The target is a bacterial DUF2889 domain-containing protein.

Target sequence: MVTFQRTQVVGAEFLDEHTIRFNGIQEDHIYGMEISMKVRIDDGTILQIQGHMKRYTNFVCPQAISVLPKAVGLSLREAEWDKQVMREIGRKGCEHLAEIIIECGRCLDSAILSRDLARALKENPDLRQEEFLNSRKR

Starting nanobody, numbered sequentially along the chain: QVQLQESGGGLVQAGGSLRLSCAASGTDLIIVYYGWYRQAPGKERELVAGINSIGRTNYADSVKSRFTISRDNAKNTVYLQMNSLKPEDTAVYYCAADLENSDRGLYWGQGTQVTVSS

The predicted pose of the binder on its target:
């Protein structure tokens, strides 16, 4: 019998050629939290971030939302960016929110690759996925 | 709606300086981010410098220490001071802005030409 379950969901939406929005959710039997962040694709910089705590306990730092602006300006492409997010957002605020940010950031390259594959298939419907991936690797 | 208008471009000799300005106008104008991009002929548009609402900046490696981005929130204006210009800095320079709570991507100006002669 499952006595505990946690789910993380990341969605990505390209707003234009230079901007992607991530929407991340973490839900379990105790906590329900979400993050929306707008990222500049060019260098991975977080431009804007908002968070919402749907369900939480008094053990979760209630000031975590007020710490989220510290993530603005961080680059998801810099070395150890995930440790910096955990330090600035997680340890100073809420580890659950930091975990959502980190999962969104880990999806950046995959989201871009997925968009590029979809465009390539639209231009050449006979394109095979493995051929596309090999051309990107060189 | 927001409109961005760049100014200050022109022709300059290598080693010289230029200062670009970009004035933002429109309704509900709360700009949380400005960026300067450039596009040389036959190349993709690239990020040069950015600045957020609290003054945190970032720069492309190719322009670090030579270019300085700044903003004047009272005038809704962003500036790019370009020093020690090189011929490879020749490009059309575009201002970009991100509005608070916008579901859209970046807003763009029309561009201003910068030409650096050797």
């Amino acid at each position: 019998m499952v006595t505990f379950q946690r789910t993380q969901v990341v969605g990505a939406e390209f707003l234009d050629e230079h901007t992607i929005r991530f929407n991340g959710i973490q839900e379990d039997h105790i906590y329900g939290m979400e993050i929306s962040m707008k990222v500049r694709i060019d260098d991975g910089t977080i431009l804007q971030i908002q968070g919402h705590m749907k369900r939480y306990t008094n053990f979760v730092c209630p000031q975590a939302i007020s710490v989220l602006p510290k993530a603005v300006g961080l680059s998801l492409r810099e070395a150890e960016w995930d440790k910096q997010v955990m330090r600035e957002i997680g340890r100073k605020g809420c580890e659950h929110l930091a975990e959502i940010i980190i999962e969104c950031g880990r999806c950046l390259d995959s989201a871009i690759l997925s968009r590029d594959l979809a465009r390539a298939l639209k231009e050449n419907p006979d394109l095979r996925q493995e051929e596309f991936l090999n051309s990107r690797k060189r | 709606q927001v409109q961005l208008q760049e100014s200050g471009g022109g022709l300059v000799q290598a080693g010289g300086s230029l200062r670009l300005s970009c004035a933002a106008s429109g309704t509900d104008l709360i700009i949380v981010y400005y960026g300067w991009y450039r596009q040389a002929p036959g190349k993709e548009r690239e990020l040069v410098a950015g600045i957020n609402s609290i003054g945190r900046t970032n720069y492309a490696d190719s322009v670090k220490s030579r270019f300085t981005i700044s903003r004047d929130n009272a005038k809704n204006t962003v500036y790019l001071q370009m020093n020690s210009l090189k011929p490879e800095d020749t490009a059309v320079y575009y201002c970009a802005a991100d509005l608070e709570n916008s579901d859209r991507g970046l807003y763009w100006g029309q561009g201003t030409q910068v030409t650096v002669s050797s």

All structures and binding effects described here were inferred by computation, not observed in experiments.

The first design carried Y33F in CDR1, which in this model appeared to leave the binder better at binding the target. Tyr33 had hydrogen-bonded to target Arg40 and lain against both Arg40 and Leu47. Phe33 kept only the Leu47 contact, and binder Asn52 lost touch with target Val72. These losses do not explain the gain, though a purely nonpolar ring may suit the neighbouring leucine. The design became the current lead.

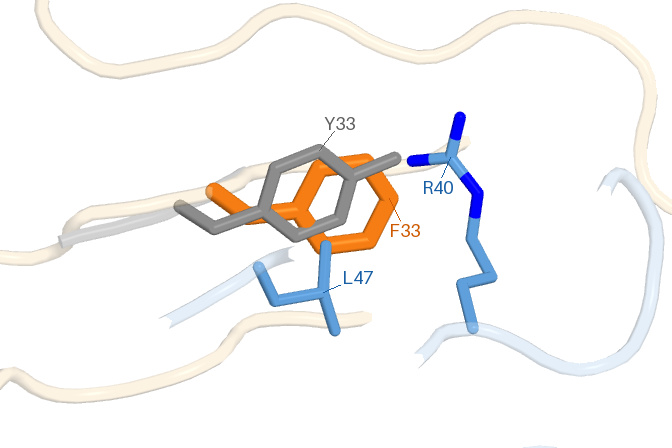
Y33F beside target Arg40 and Leu47, with the old side chain gray, the new one orange and target residues blue. These views use one predicted model apiece and draw its polar contacts as dashes; some don't hold up in repeat predictions, and the text doesn't count them.

For D98Y, in CDR3, the predicted binding outlook was strongly negative. Asp98 had rested against target Lys38, formed a salt bridge with it and hydrogen-bonded to Gln48. The variant could not be placed reliably on the target. Tyrosine is larger and uncharged, so losing the ion pair was a likely cause.

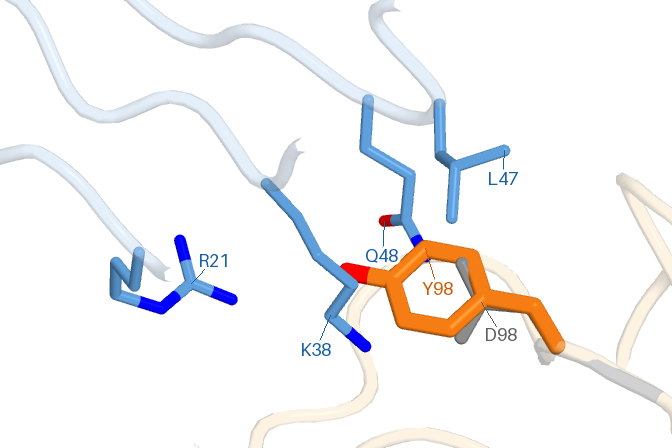
D98Y laid onto the earlier design's pose, near target Arg21, Lys38, Leu47 and Gln48.

Pairing F33Y with the CDR3 change R104E was predicted to bind worse than the current lead. Tyr33 regained its hydrogen bond to target Arg40, and Glu104 kept the backbone hydrogen bond that Arg104 had made to target Lys38. Binder Asp98 gained contact with target Gln48, while binder Leu106 left target Thr19. The result agreed with the earlier preference for Phe33, but the effect of the charge reversal could not be separated.

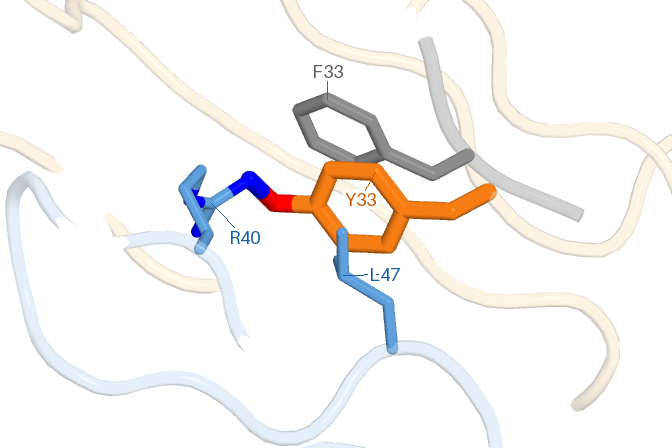
F33Y beside target Arg40 and Leu47.

With the current lead as the baseline, V32Y, N58W, L99A and S102Q together lowered predicted affinity sharply. Val32 had lain against target Gln48, and Asn58 in CDR2 had only grazed the target. Leu99 had bonded through its backbone to target Gln48, and Ser102 likewise to Arg21 and Lys38. No dependable complex emerged. Three side chains grew and may have crowded the interface, but none could be singled out.

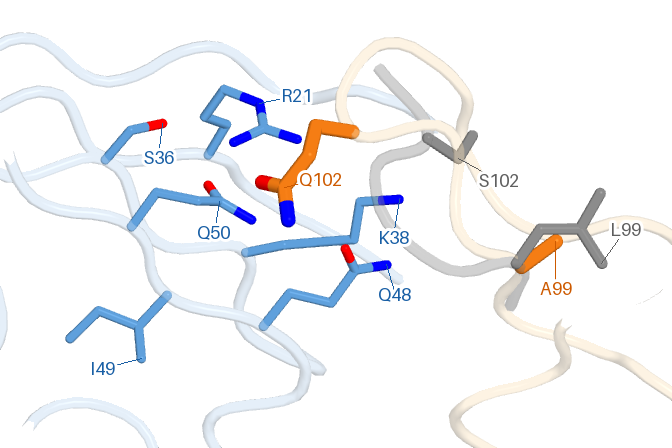
S102Q and L99A laid onto the earlier design's pose, near target Arg21, Lys38, Gln48 and Gln50.

Our model suggested that L106T, in CDR3, hindered recognition of the target. Thr106 preserved the backbone hydrogen bond to target Asp16 but lost the contact Leu106 had made with Thr19. In the binder's framework, Tyr37 parted from target Asp42 and Leu47 from target Arg40, while binder Val32 and Asp98 settled against target Leu47. The shorter, more polar threonine probably filled this space less well.

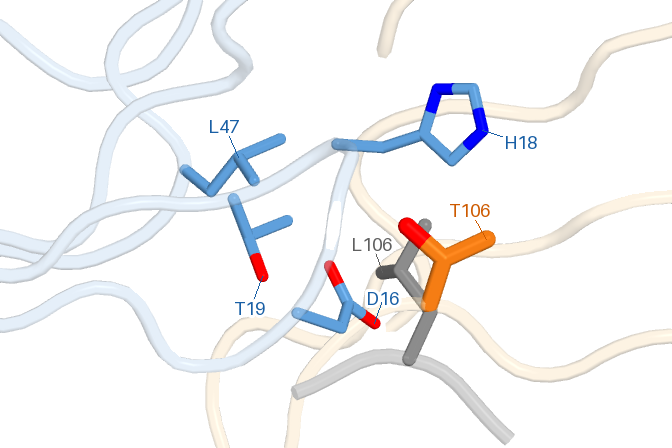
L106T among target Asp16, His18, Thr19 and Leu47.

In this model, R104Y with G105N appeared to leave the binder far worse at binding. Arg104 had supplied a backbone hydrogen bond to target Lys38, while Gly105 had brushed Leu15, Asp16 and Thr19. The variant had no convincing binding position. Glycine allows tight backbone turns and takes little room, so replacing it may have disturbed CDR3, although the tyrosine could equally have been responsible.

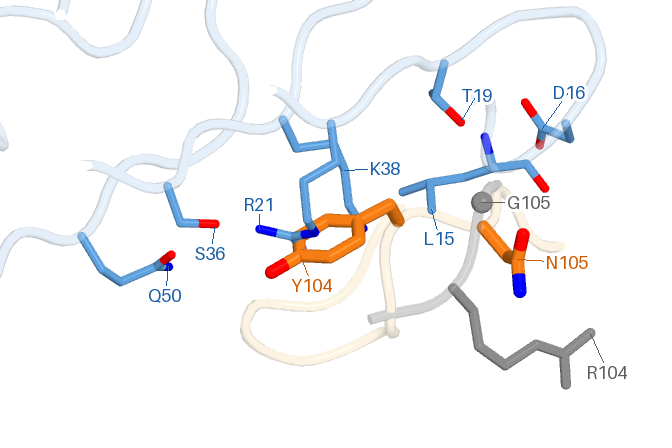
R104Y and G105N laid onto the earlier design's pose, near target Leu15, Asp16, Thr19 and Lys38.

The computed outlook for N58L with D98S was strongly unfavorable. Asn58 had made only glancing contact with target Arg40, Asp43 and Thr45, whereas Asp98 had engaged Lys38 and Gln48. The model could not settle on a complex. Serine is small, so a need for negative charge at position 98 would fit this design and D98Y better than crowding would, though N58L may have contributed.

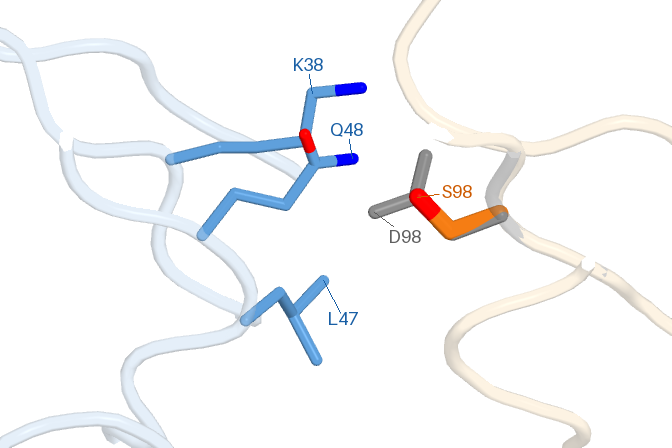
D98S laid onto the earlier design's pose, near target Lys38, Leu47 and Gln48.

For V32N, G55L, R56L and L99I together, the call was much weaker predicted binding. Val32 and the backbone of Leu99 had met target Gln48. In CDR2, Arg56 had lain against target Gly73, and Gly55 had no lasting contact. No reliable placement was found. Two adjacent leucines might have reshaped CDR2, but the four changes were not separated.

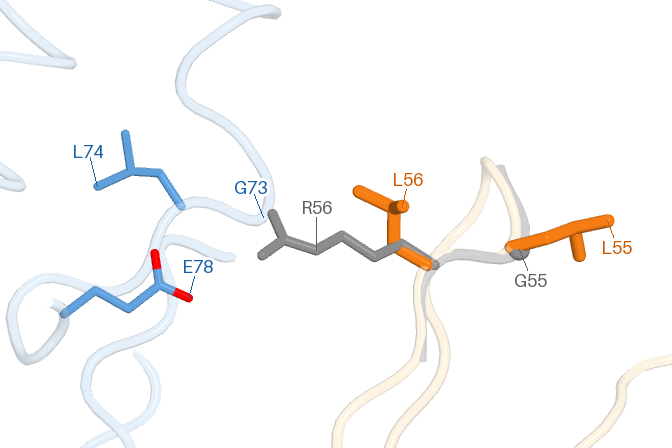
R56L and G55L laid onto the earlier design's pose, near target Gly73, Leu74 and Glu78.

Relative to the current lead, F33I, N101H, S102L and D103E greatly reduced expected affinity. Phe33 had covered target Leu47. Asn101 had made a backbone hydrogen bond to target Gln48, Ser102 had done so to Arg21 and Lys38, and Asp103 had formed a salt bridge with Arg21. The variant's position was left uncertain. Removing the ring or enlarging three consecutive CDR3 residues could each have spoiled the fit.

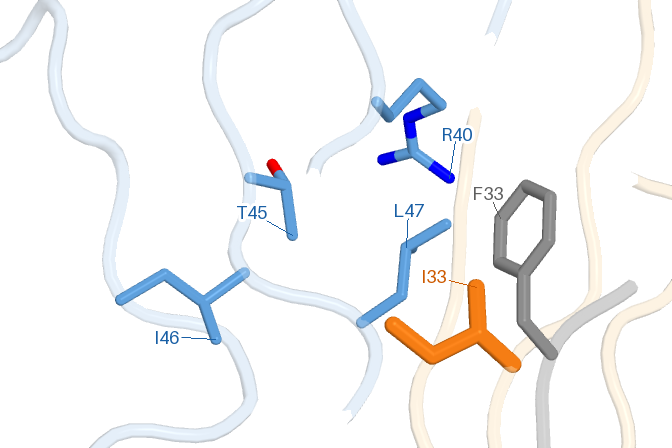
F33I beside target Arg40, Thr45, Ile46 and Leu47.

Our model suggested that I30K, V32N, I54V and L99I together enhanced recognition. Positions 30 and 54 had no persistent contact before or after. Asn32 only skimmed target Leu47 and Gln48, where Val32 had pressed against Gln48, and Ile99 retained the backbone bond to Gln48. Binder Asp98 traded packing against target Lys38 for Leu47, and binder Asn101 lost its backbone bond to target Gln48.

These contacts did not explain the improvement. Since V32N and L99I were tolerated here, G55L and R56L became the likelier causes of the earlier setback that included them. All four changes were carried into the current lead.

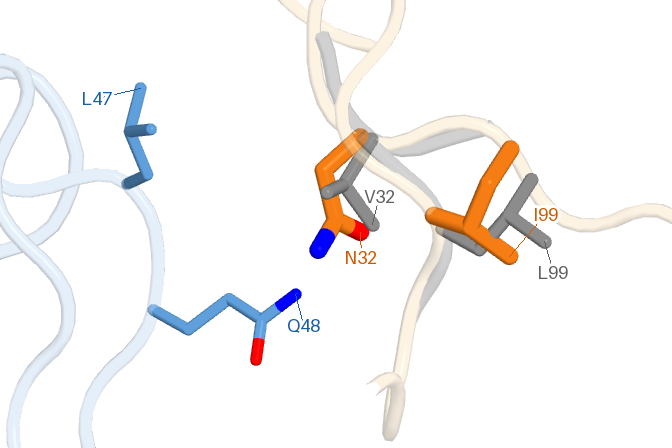
V32N and L99I beside target Leu47 and Gln48.

In this model, D103I with R104S appeared to weaken binding. Asp103 had only lightly touched target Leu15 and Arg21 in the current lead, and Ile103 did the same. Ser104 kept the backbone bond to target Lys38. The contacts thus offered no explanation, although isoleucine would forfeit any electrostatic attraction to Arg21.

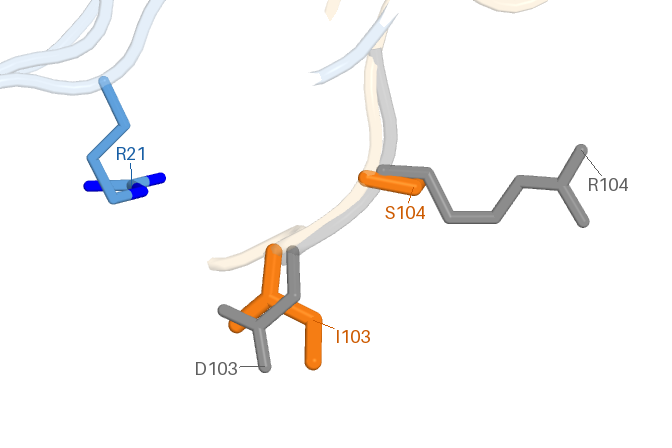
R104S and D103I near target Arg21.

The predicted outlook for R56E with N58R, both in CDR2, was positive. Arg56 had by then no steady partner, whereas Glu56 lay against target Lys70, albeit near the like-charged Glu88. Asn58 had hydrogen-bonded to target Arg40 and Asp43. Arg58 instead bonded to the backbone of target Gly73 and rested on Gly73 and Leu74.

Arginine's long side chain can lie along a loop while donating a hydrogen bond to it, and glutamate complements a nearby lysine. Either change may have helped, and both entered the current lead.

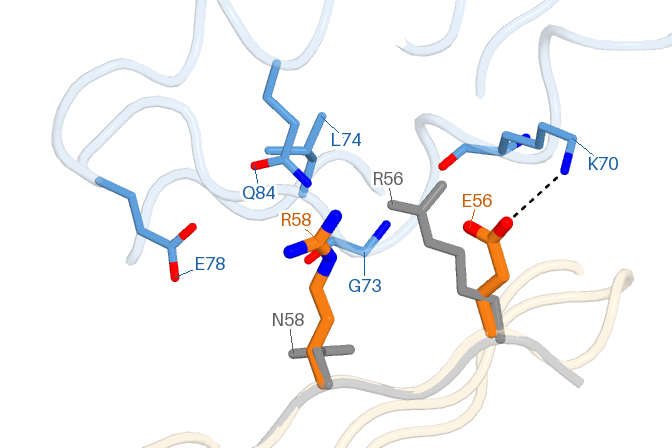
N58R and R56E, with the old binder laid onto the new pose, near target Lys70, Gly73, Leu74 and Glu78.

For Y34F with G55E, the computed call was no real difference. Neither the CDR1 nor the CDR2 position held a steady contact before or after, although binder Leu106 gained one with target Arg40. Both sites seemed tolerant of these changes, so position 55 did not appear to require glycine. The current lead was retained.

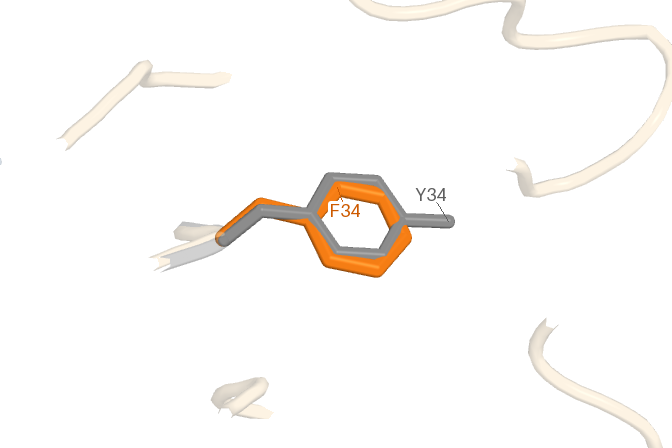
Y34F, with no target residue close enough to be drawn.

Against the current lead, N32K, S53I, R58H and N101Y lowered predicted affinity steeply. Asn32 and Ser53 had been marginal to the interface, but Arg58 had held target Gly73 and Leu74, and Asn101 had hydrogen-bonded to target Gln50. No trustworthy complex was obtained. Histidine's shorter reach and tyrosine's bulk were plausible causes, neither tested alone.

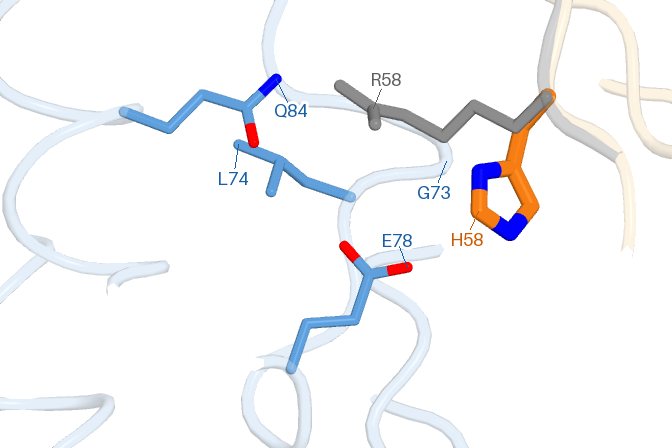
R58H laid onto the earlier design's pose, near target Gly73, Leu74, Glu78 and Gln84.

Our model suggested that D98W severely hindered recognition. Asp98 had paired with target Lys38 while lying against Leu47, and the tryptophan variant could not be positioned with confidence. Like tyrosine and serine, tryptophan lacks the carboxylate, which strengthened the inference that the salt bridge anchored CDR3.

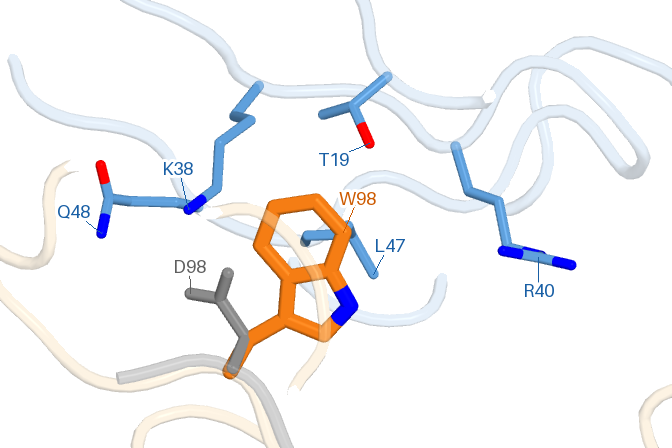
D98W laid onto the earlier design's pose, near target Lys38, Arg40, Leu47 and Gln48.

In this model, S53Q, R58N, D103E and G105S appeared to leave the binder much poorer at binding. Ser53 had grazed target Pro69, and Gly105 had grazed Asp16 and Thr19. Arg58 had gripped target Gly73 and Leu74, and Asp103 had formed a salt bridge with Arg21. No credible placement remained. Asparagine probably could not reach as arginine had, and glutamate kept the charge but altered its spacing. The individual effects stayed unresolved.

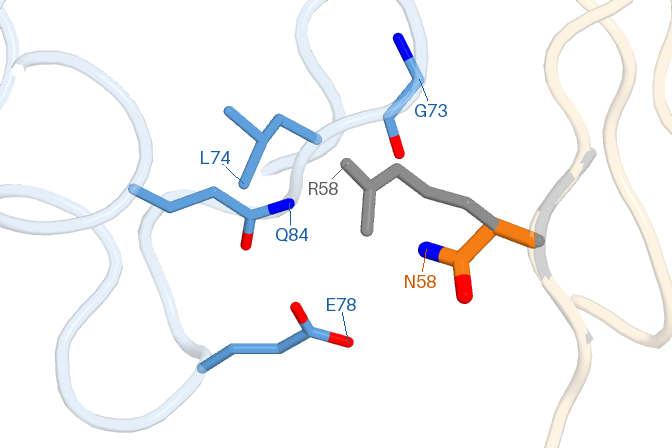
R58N laid onto the earlier design's pose, near target Gly73, Leu74, Glu78 and Gln84.

The best design overall combined I30K, V32N, Y33F, I54V, R56E, N58R and L99I. It was predicted to bind far better than the starting nanobody, with a confidently modelled interface.

Its sequence: QVQLQESGGGLVQAGGSLRLSCAASGTDLKINFYGWYRQAPGKERELVAGINSVGETRYADSVKSRFTISRDNAKNTVYLQMNSLKPEDTAVYYCAADIENSDRGLYWGQGTQVTVSS

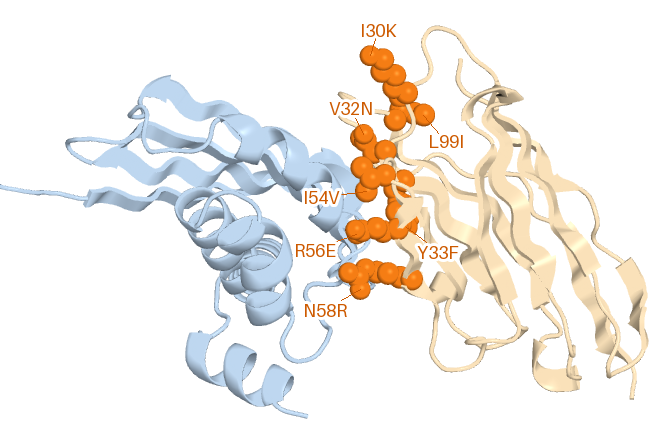
The whole final complex, with the target pale blue, the binder pale orange and side chains that differ from the start as orange spheres.

Along the target's strands, the predictions favor aspartate at binder position 98, paired with target Lys38, and more tentatively at 103, paired with Arg21. The backbone of binder residues 99, 102 and 104 hydrogen-bonds to target Gln48, Arg21 and Lys38, and binder Asn101 bonds to Gln50, so preserving the shape of CDR3 appears important. Nonpolar side chains are favored around target Leu47: phenylalanine over tyrosine at binder position 33, and leucine over threonine at 106. Framework Tyr37 and Trp108 lie against target Arg40.

On the target's stretch from Pro69 to Leu74, the predictions favor binder Glu56 and Arg58 as a pair, the first beside Lys70 and the second reaching Gly73 and Leu74. Binder Asn52 adds hydrogen bonds to the backbone of target Pro69 and Val72, and binder Val54 rests on target Lys70.

The predictions weigh most clearly against replacing binder Asp98, especially with an aromatic residue. They also discourage enlarging Ser102 or Gly105 and shortening Arg58, although those changes were only ever made alongside others.